Q: Which surface of the target, a DUF4326 domain-containing protein, does this antibody Fv cover?

The target sequence is MSPTLLLRLKWLYENSNNLYSVFGYYGWAEFGAIMRVCRVVNKYKEDFDVNIQRGTMWGNPFKDGTREENIKNFKEYFIAKIKSGEIKREHLETLRGMRIACTCKPKDCHGDVIALVVNKLFKDTFSLEDL

The starting design is VH: QVQLQESGPGLVKPSETLSLTCTVSGFPVSEGIWHWVRQAPGKGLEWLGVIADYGITHYNTPFTSRLTISVDTSKNQFSLKLSSVTAADTAVYYCAREDDESFLHWGQGTLVTVSS VL: EIVLTQSPDFQSVTPKEKVTITCRASQSVYERLHWYQQKPDQSPKLLIKHATELLSGIPSRFSGSGSGTDFTLTINSLEAEDAATYYCQQSYGRTGTFGQGTKLEIK

Co-folded model of the target and the binder:
């Protein structure tokens, strides 16, 4: 992968509000591994590294509202668990470069919140020298 | 109240295609995650495959070349086709809805016999 | 591939006794294991989801425990109507793998 293309990908990664759209162009595990980016997949569509459905530490406990309401409630809940220390930086770091799985994609899901937090928190770790 | 009901021929000849339909009531088929499970006489439950939103499917490894699951939203149904059947495919076939990752709603089951 | 192994395959049990059925997964499925009851000529019936959550309408004599790879279904005082085959099923992986089943009969 050329250095110029990597700089363009890094710029897109840093300036995108929807990290799934950044991965849509390349959509391949090699890109995720190179840039150490967390991405959300549907477990029925492709292989995954970490399941984030209910019953894991990453699960969304909110089920009774609309999809949008449940994801909004999850965001507040997830950020609160990070601030309280129940979810630690080392837990979030384990998701770098990982395919995190739900059954919701391509619809919005709580995994989008997790991936956004992980990718924003660790975004400065990419280096062209790591190629 | 979500209800599922299997329908289709009870007898299929070897080498032909087994075709079943699950009729869903009380829930839109377009909004669910739908499974097929079978049980040979005197044997355990065997998961066959799933169809989810946007036509996403996944099939159990032994069936990947023979199995097709599809949805008909106009009839609120989903279907199973299993090609090139043998006597080993004789079973009771169940359709099921995944709710919170487990199978809460099941059809009554339909016996399909593969015989000449 | 995630394999679920139940134990025992078959058990003959006296009414009022405590019954324990185990399910072992070939890799961690966390709490994503579910238990079903199947009586002869009937569809499977969900008893317990996510290892420990008893469904509404299921008698309180049924309970589930475990996480990771080792799970247990317990019937604390067996009733005659509990004669059935019991299955575990996992939802962690891409397939909905079932255990081979445990048949309970009443002595």
């Amino acid at each position: 992968m050329s250095p110029t293309l990597l700089l363009r990908l890094k710029w897109l990664y840093e300036n995108s509000n929807n990290l799934y759209s950044v991965f849509g162009y390349y959509g391949w595990a090699e890109f995720g591994a190179i840039m150490r980016v967390c991405r959300v997949v549907n477990k029925y569509k492709e292989d995954f590294d970490v399941n984030i459905q209910r019953g894991t530490m990453w699960g969304n406990p909110f089920k009774d509202g609309t999809r949008e309401e449940n994801i909004k409630n999850f965001k507040e809940y997830f950020i609160a668990k990070i601030k309280s220390g129940e979810i630690k930086r080392e837990h979030l770091e384990t998701l770098r470069g990982m395919r995190i799985a739900c059954t919701c994609k391509p619809k919005d899901c709580h995994g989008d919140v997790i991936a956004l937090v992980v990718n924003k928190l660790f975004k400065d770790t990419f280096s062209l020298e790591d190629l | 109240q979500v209800q599922l009901q299997e329908s289709g021929p009870g007898l299929v000849k070897p080498s032909e295609t087994l075709s079943l339909t699950c009729t869903v009531s009380g829930f839109p088929v377009s909004e669910g995650i739908w499974h097929w499970v079978r049980q040979a006489p005197g044997k355990g439950l065997e998961w066959l495959g799933v169809i989810a939103d946007y036509g996403i499917t996944h099939y159990n490894t032994p069936f990947t070349s023979r199995l097709t699951i599809s949805v008909d939203t106009s009839k609120n149904q989903f279907s199973l086709k299993l090609s090139s059947v043998t006597a080993a495919d004789t079973a009771v076939y169940y359709c099921a809805r995944e709710d919170d990752e487990s199978f809460l709603h099941w059809g009554q089951g339909t016996l399909v016999t593969v015989s000449s | 591939e995630i394999v679920l192994t139940q134990s025992p395959d078959f058990q003959s049990v006296t009414p009022k006794e405590k019954v324990t059925i185990t399910c072992r997964a070939s890799q961690s499925v966390y709490e994503r294991l579910h238990w079903y009851q199947q009586k002869p000529d009937q569809s499977p019936k969900l008893l317990i989801k996510h290892a420990t959550e008893l469904l509404s309408g299921i008698p309180s004599r049924f309970s589930g425990s475990g996480s990771g790879t080792d799970f247990t279904l317990t019937i604390n005082s067996l009733e005659a109507e509990d004669a059935a085959t019991y299955y575990c099923q996992q939802s962690y992986g891409r397939t909905g793998t079932f255990g081979q089943g445990t048949k309970l009969e009443i002595k």

A: It covers a patch made mostly of loops, where charged and polar side chains surround a tyrosine and a phenylalanine. All structures and outcomes here come from computation, and none from measurement. Numbering runs sequentially along each chain instead of following an antibody scheme. Binder residues are marked VH or VL, and unmarked residues belong to the target.

Q: What does VH G55D, in CDR-H2, do?

A: It outperforms the start in silico and becomes the running best. Neither glycine nor aspartate keeps a steady contact here. Elsewhere, VL Glu31 gains a backbone hydrogen bond with target Gly55, and both it and VL Arg32 settle against that residue. VH Tyr54 leaves Pro106 and Lys107, and VL Arg32 leaves Asn51. The benefit may be indirect, since no contact at the edited position explains it.

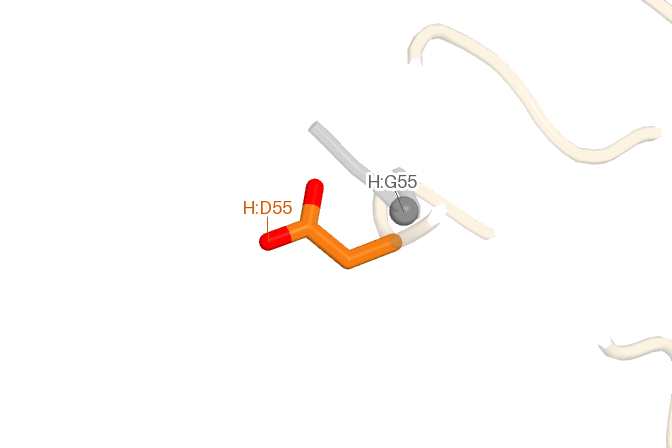
VH G55D has no target residue near enough to draw; close-ups show the old side chain in gray, the new one in orange and target residues in blue. Dashes in these pictures mark polar contacts in a single prediction; only those that persist from model to model count as bonds in the text.

Q: How does VL E31D, in CDR-L1, fare?

A: Computed binding goes down, so the glutamate stays. Aspartate still touches target Gly55 but lacks the backbone hydrogen bond, and neighbouring VL Arg32 loses its hold on Gln53. The charge is unchanged, which suggests that side-chain length affects how this loop sits.

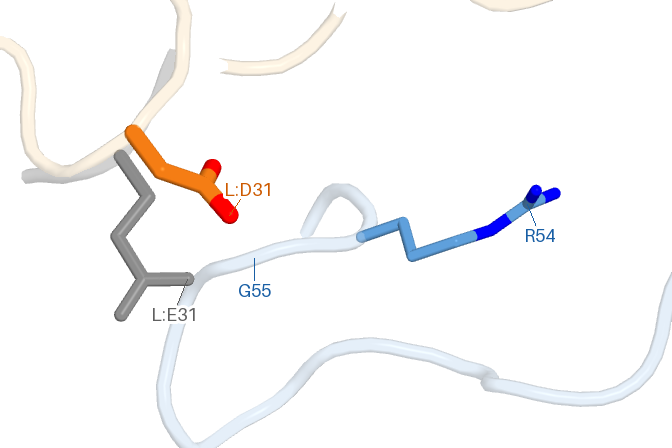
VL E31D is shown with target Arg54 and Gly55.

Q: And VH D100S, in CDR-H3?

A: That design scores far below the running best. The aspartate forms a salt bridge with Arg54, whereas with serine the complex cannot be modelled reliably. A short, neutral hydroxyl is probably a poor substitute for a carboxylate facing arginine.

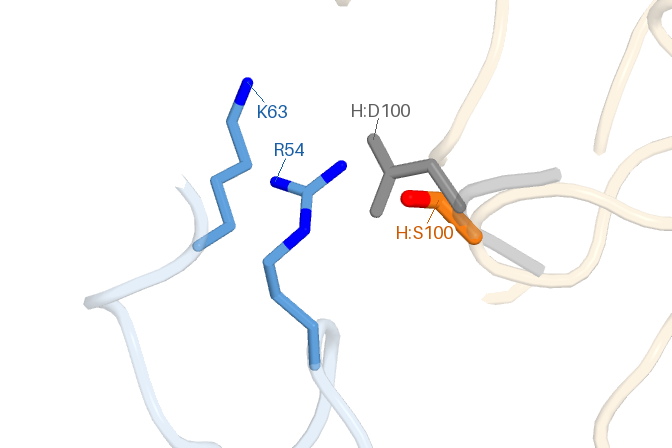
VH D100S is laid onto the earlier design's pose, beside target Arg54 and Lys63.

Q: What happens with VL R94Y, in CDR-L3?

A: Predicted affinity is much lower, and the edit is dropped. The arginine hydrogen-bonds to the backbone of Lys43, Tyr44, Lys45 and Glu46, lies against Glu46, Asp47 and Phe48, and forms a salt bridge with Asp47. The tyrosine design has no dependable placement. Presumably a single hydroxyl cannot replace a charged group that donates hydrogen bonds in several directions.

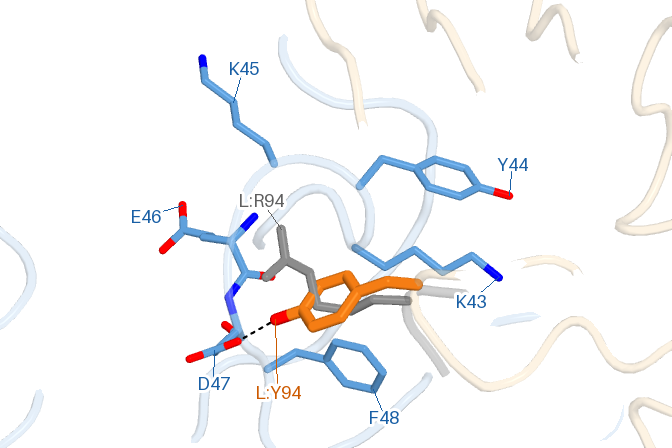
VL R94Y appears with the target stretch from Lys43 to Phe48.

Q: What about VL S91Y, in the same loop?

A: It comes out far behind in the prediction. Serine hydrogen-bonds to Lys43 through its own backbone, and with tyrosine the binding arrangement is uncertain. Tyrosine has the same backbone atoms, so the likely trouble is a ring too bulky for the space.

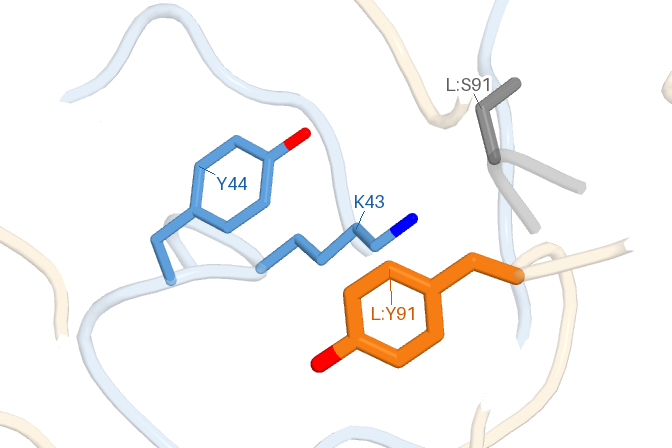
VL S91Y is drawn with target Lys43 and Tyr44.

Q: How does VH T57E, in CDR-H2, compare?

A: It underperforms the running best in silico. Threonine and glutamate both only graze Tyr44, so the local contacts say little. Farther away, VH Asp53 loses its salt bridge with Lys107, VL Arg32 leaves Gly55, and VL Tyr92 leaves Thr56, which may reflect a shift of the whole Fv.

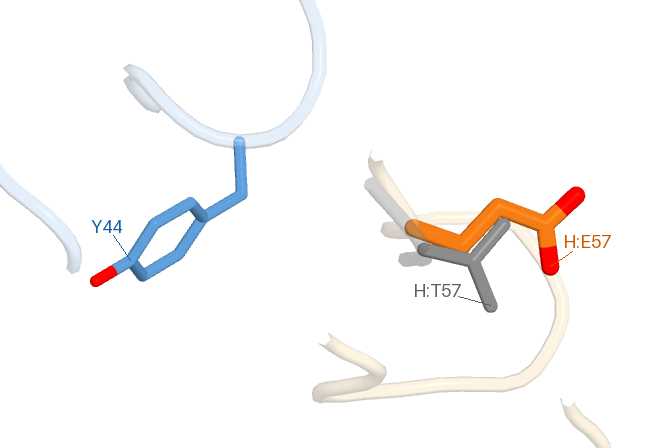
VH T57E is shown near target Tyr44.

Q: What is the result of VL E53Y, in CDR-L2?

A: Computed binding goes down sharply. Glutamate pairs with Arg54, while tyrosine finds no lasting partner. VL Glu31 and VL Arg32 also lose their contacts with target Gly55, although VH Ile33 gains one with Thr103. The cost could come from the missing charge, the disturbed CDR-L1 contacts, or both. The running best still carries only VH G55D.

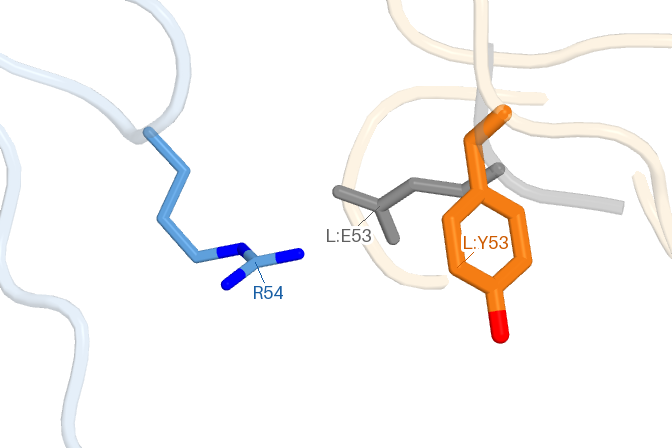
VL E53Y appears beside target Arg54.

Q: And VL Y30A, in CDR-L1?

A: This design comes out ahead in the prediction, and the edit is carried forward. The tyrosine only brushes target Gly55, whereas alanine rests against Thr56. VL Arg32 now reaches Thr56 too, while VH Ile56 gives up contact with Asn42. Removing the ring plausibly lets CDR-L1 fit more closely against the target.

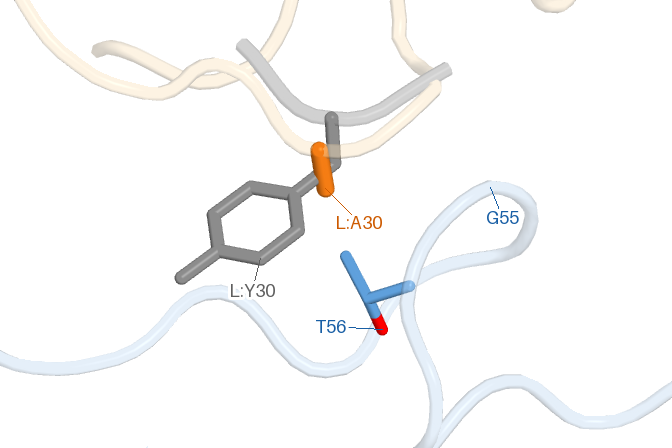
VL Y30A is drawn with target Gly55 and Thr56.

Q: What does VH I33Q, in CDR-H1, do?

A: It scores about level with the running best and is not kept. Isoleucine sits at the fringe of Tyr44 and Thr103. Glutamine makes fuller contact with Tyr44, but that brings no clear predicted gain.

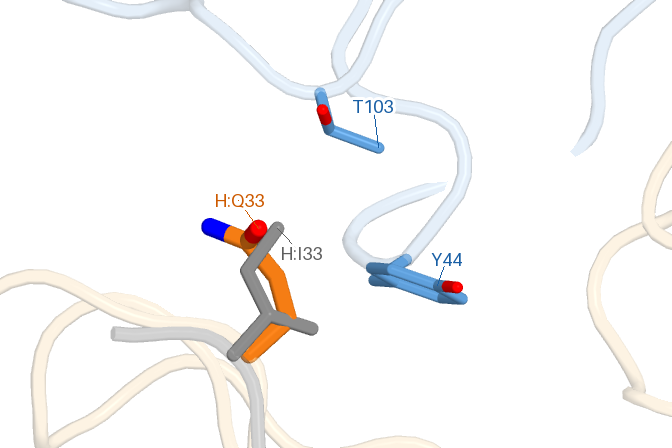
VH I33Q is shown with target Tyr44 and Thr103.

Q: How about VH D100Y, in CDR-H3?

A: Predicted affinity is far lower. In the running best, the aspartate forms salt bridges with both Arg54 and Lys63. Tyrosine merely leans on Lys63, and VL Tyr92 loses contact with Phe48. Since both a small and a large neutral residue fare badly here, the negative charge seems to be what matters.

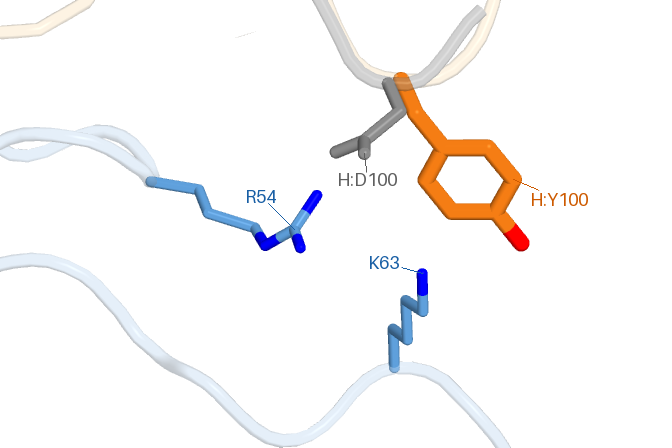
VH D100Y appears with target Arg54 and Lys63.

Q: What does VL R94Y do now that VL Ala30 is in place?

A: It again underperforms by a wide margin in silico. Here arginine bonds to the backbone of Lys43, Tyr44 and Glu46 and pairs with Asp47, while tyrosine yields no trustworthy model of the complex. The CDR-L1 edit apparently does nothing to ease the reliance on this arginine.

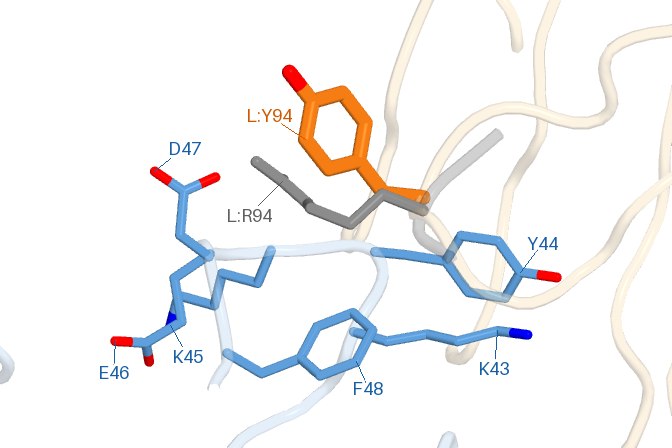
VL R94Y is shown with target Lys43, Tyr44, Lys45, Glu46, Asp47 and Phe48.

Q: And VH H58V, in CDR-H2?

A: The design scores far below the running best. Histidine lies against Tyr44, and with valine the Fv cannot be placed with confidence. A short, branched side chain probably lacks the reach and flat face that histidine offers the tyrosine ring.

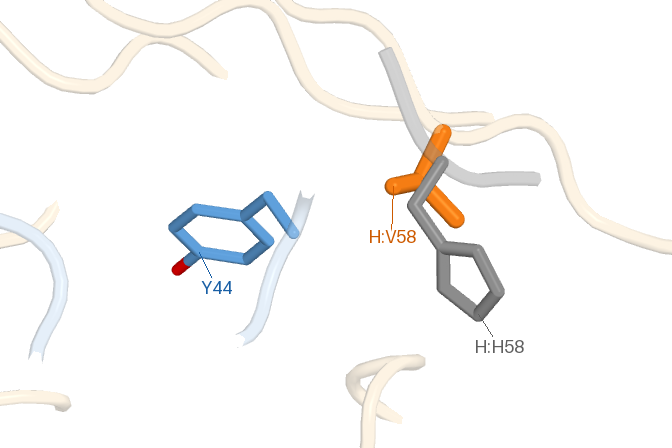
VH H58V is drawn beside target Tyr44.

Q: How does VH I33M fare?

A: Computed binding is essentially unchanged, so isoleucine stays. Methionine turns a glancing contact with Thr103 into a fuller one. Together with the glutamine result, this suggests a tolerant position where extra contact adds little.

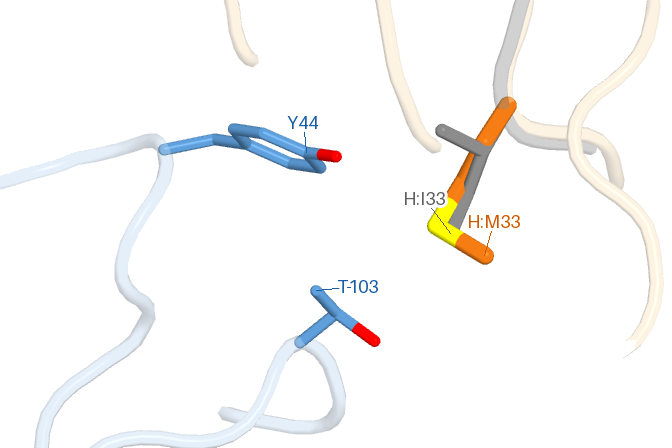
VH I33M appears with target Tyr44 and Thr103.

Q: What happens with VL R32M, in CDR-L1?

A: Predicted affinity is higher, and this becomes the running best. Arginine hydrogen-bonds to Gln53 and the backbone of Arg54, but it also puts a positive charge near Lys43. Methionine gives up those bonds, keeps the packing against Gln53, Gly55 and Thr56, and adds Asn51. Meanwhile, VH Glu101 picks up a hydrogen bond to Gln53, and VL His50 one to the Arg54 backbone.

Relief of charge repulsion is a reasonable explanation, especially as VL Lys49 is no longer close to Arg54. The salt bridge from VL Glu53 to Arg54 also disappears, so that pairing seems dispensable in this design.

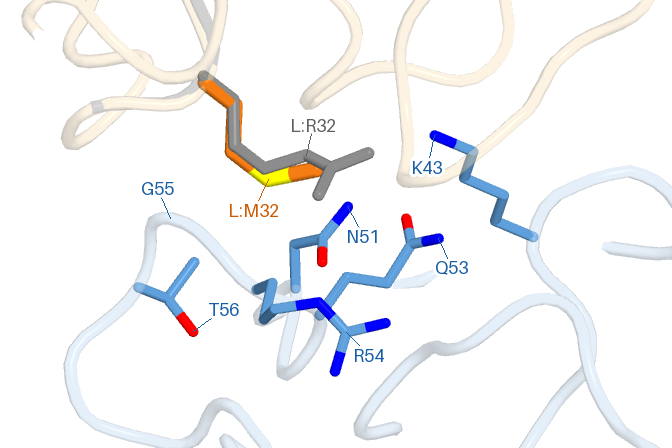
VL R32M is shown among target Lys43, Asn51, Gln53, Arg54, Gly55 and Thr56.

Q: What about VH E98P, in CDR-H3?

A: It comes out roughly even in the prediction and is not adopted. Glutamate touches Tyr44 and hydrogen-bonds to it, whereas proline has no stable contact. VH Glu101 switches its salt bridge from Arg54 to Lys43, VH Asp100 loses Lys63, and VH Ile33 leaves Thr103. The new pairing may offset some losses, but the contacts do not fully explain the tie.

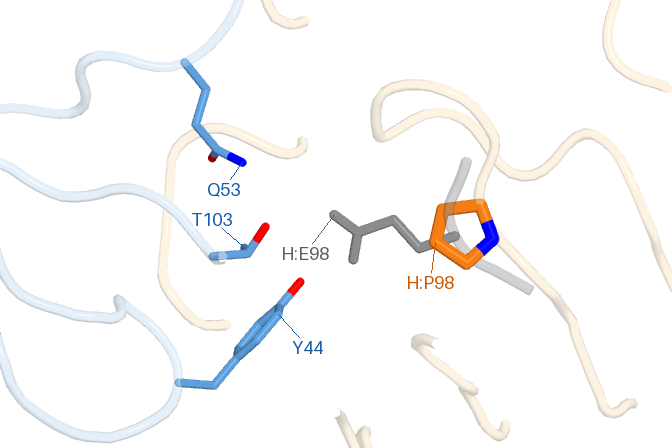
VH E98P is drawn with target Tyr44, Gln53 and Thr103.

Q: How does VL A30Q, in CDR-L1, compare?

A: It about matches the running best in silico, so alanine remains. Glutamine preserves the Thr56 contact and adds a hydrogen bond to the backbone of Met57. VH Ile33 gains contact with Tyr44, but VH Glu101 loses its bond to Gln53, and these changes may cancel.

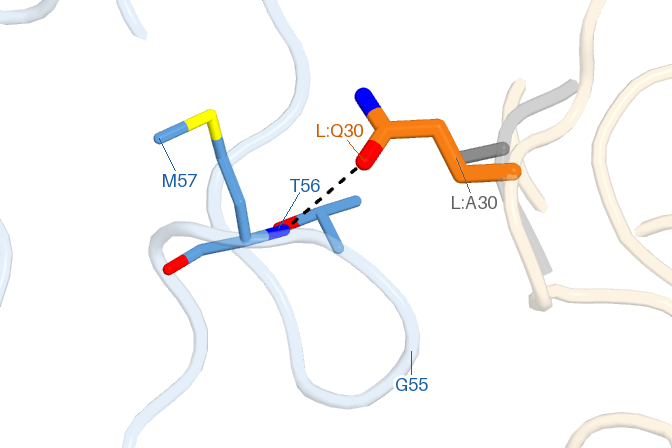
VL A30Q appears with target Gly55, Thr56 and Met57.

Q: And VL A30E?

A: Predicted affinity holds about steady, and the edit is left out. Like glutamine, glutamate touches Thr56 and bonds to the Met57 backbone. Longer, flexible side chains therefore fit here, so alanine's advantage over tyrosine probably comes from losing the ring more than from being tiny.

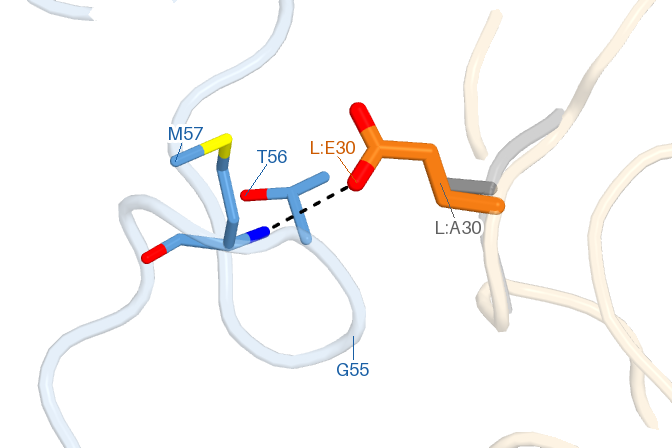
VL A30E is shown with target Gly55, Thr56 and Met57.

Q: Which design is the best overall?

A: The one combining VH G55D with VL Y30A/R32M. It scores far above the start, and its interface is predicted with confidence.

Its sequence is VH: QVQLQESGPGLVKPSETLSLTCTVSGFPVSEGIWHWVRQAPGKGLEWLGVIADYDITHYNTPFTSRLTISVDTSKNQFSLKLSSVTAADTAVYYCAREDDESFLHWGQGTLVTVSS VL: EIVLTQSPDFQSVTPKEKVTITCRASQSVAEMLHWYQQKPDQSPKLLIKHATELLSGIPSRFSGSGSGTDFTLTINSLEAEDAATYYCQQSYGRTGTFGQGTKLEIK

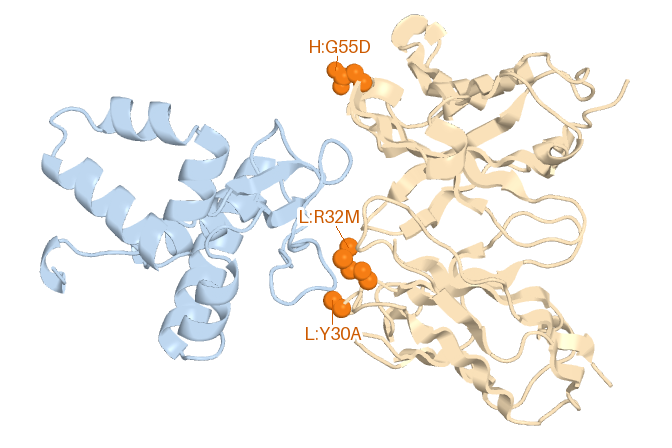
The whole final complex shows the target in pale blue and the binder in pale orange, with side chains that differ from the start as orange spheres.

Q: What does this target want from a binder?

A: The predictions favor arginine at VL 94, bonding to the backbone of the loop around Tyr44 and pairing with Asp47, and aspartate at VH 100, facing Arg54 and Lys63. They also favor histidine at VH 58, which sits against Tyr44 along with VH Val50 and VH Ile56. Serine suits VL 91, next to where VL Tyr92 meets Phe48 and Asn51.

Along the stretch from Asn51 to Thr56, the preferred residues are neutral methionine at VL 32, glutamate over aspartate at VL 31, and alanine, glutamine or glutamate at VL 30. Aspartate at VH 55, threonine at VH 57 and glutamate at VL 53 are favored too, though none has a steady contact in the final model. VH 33 and VH 98 tolerate the replacements tried.

The predictions argue against removing the charge at VL 94 or VH 100, placing a positive side chain near Lys43, and putting a bulky tyrosine at VL 30, VL 53 or VL 91.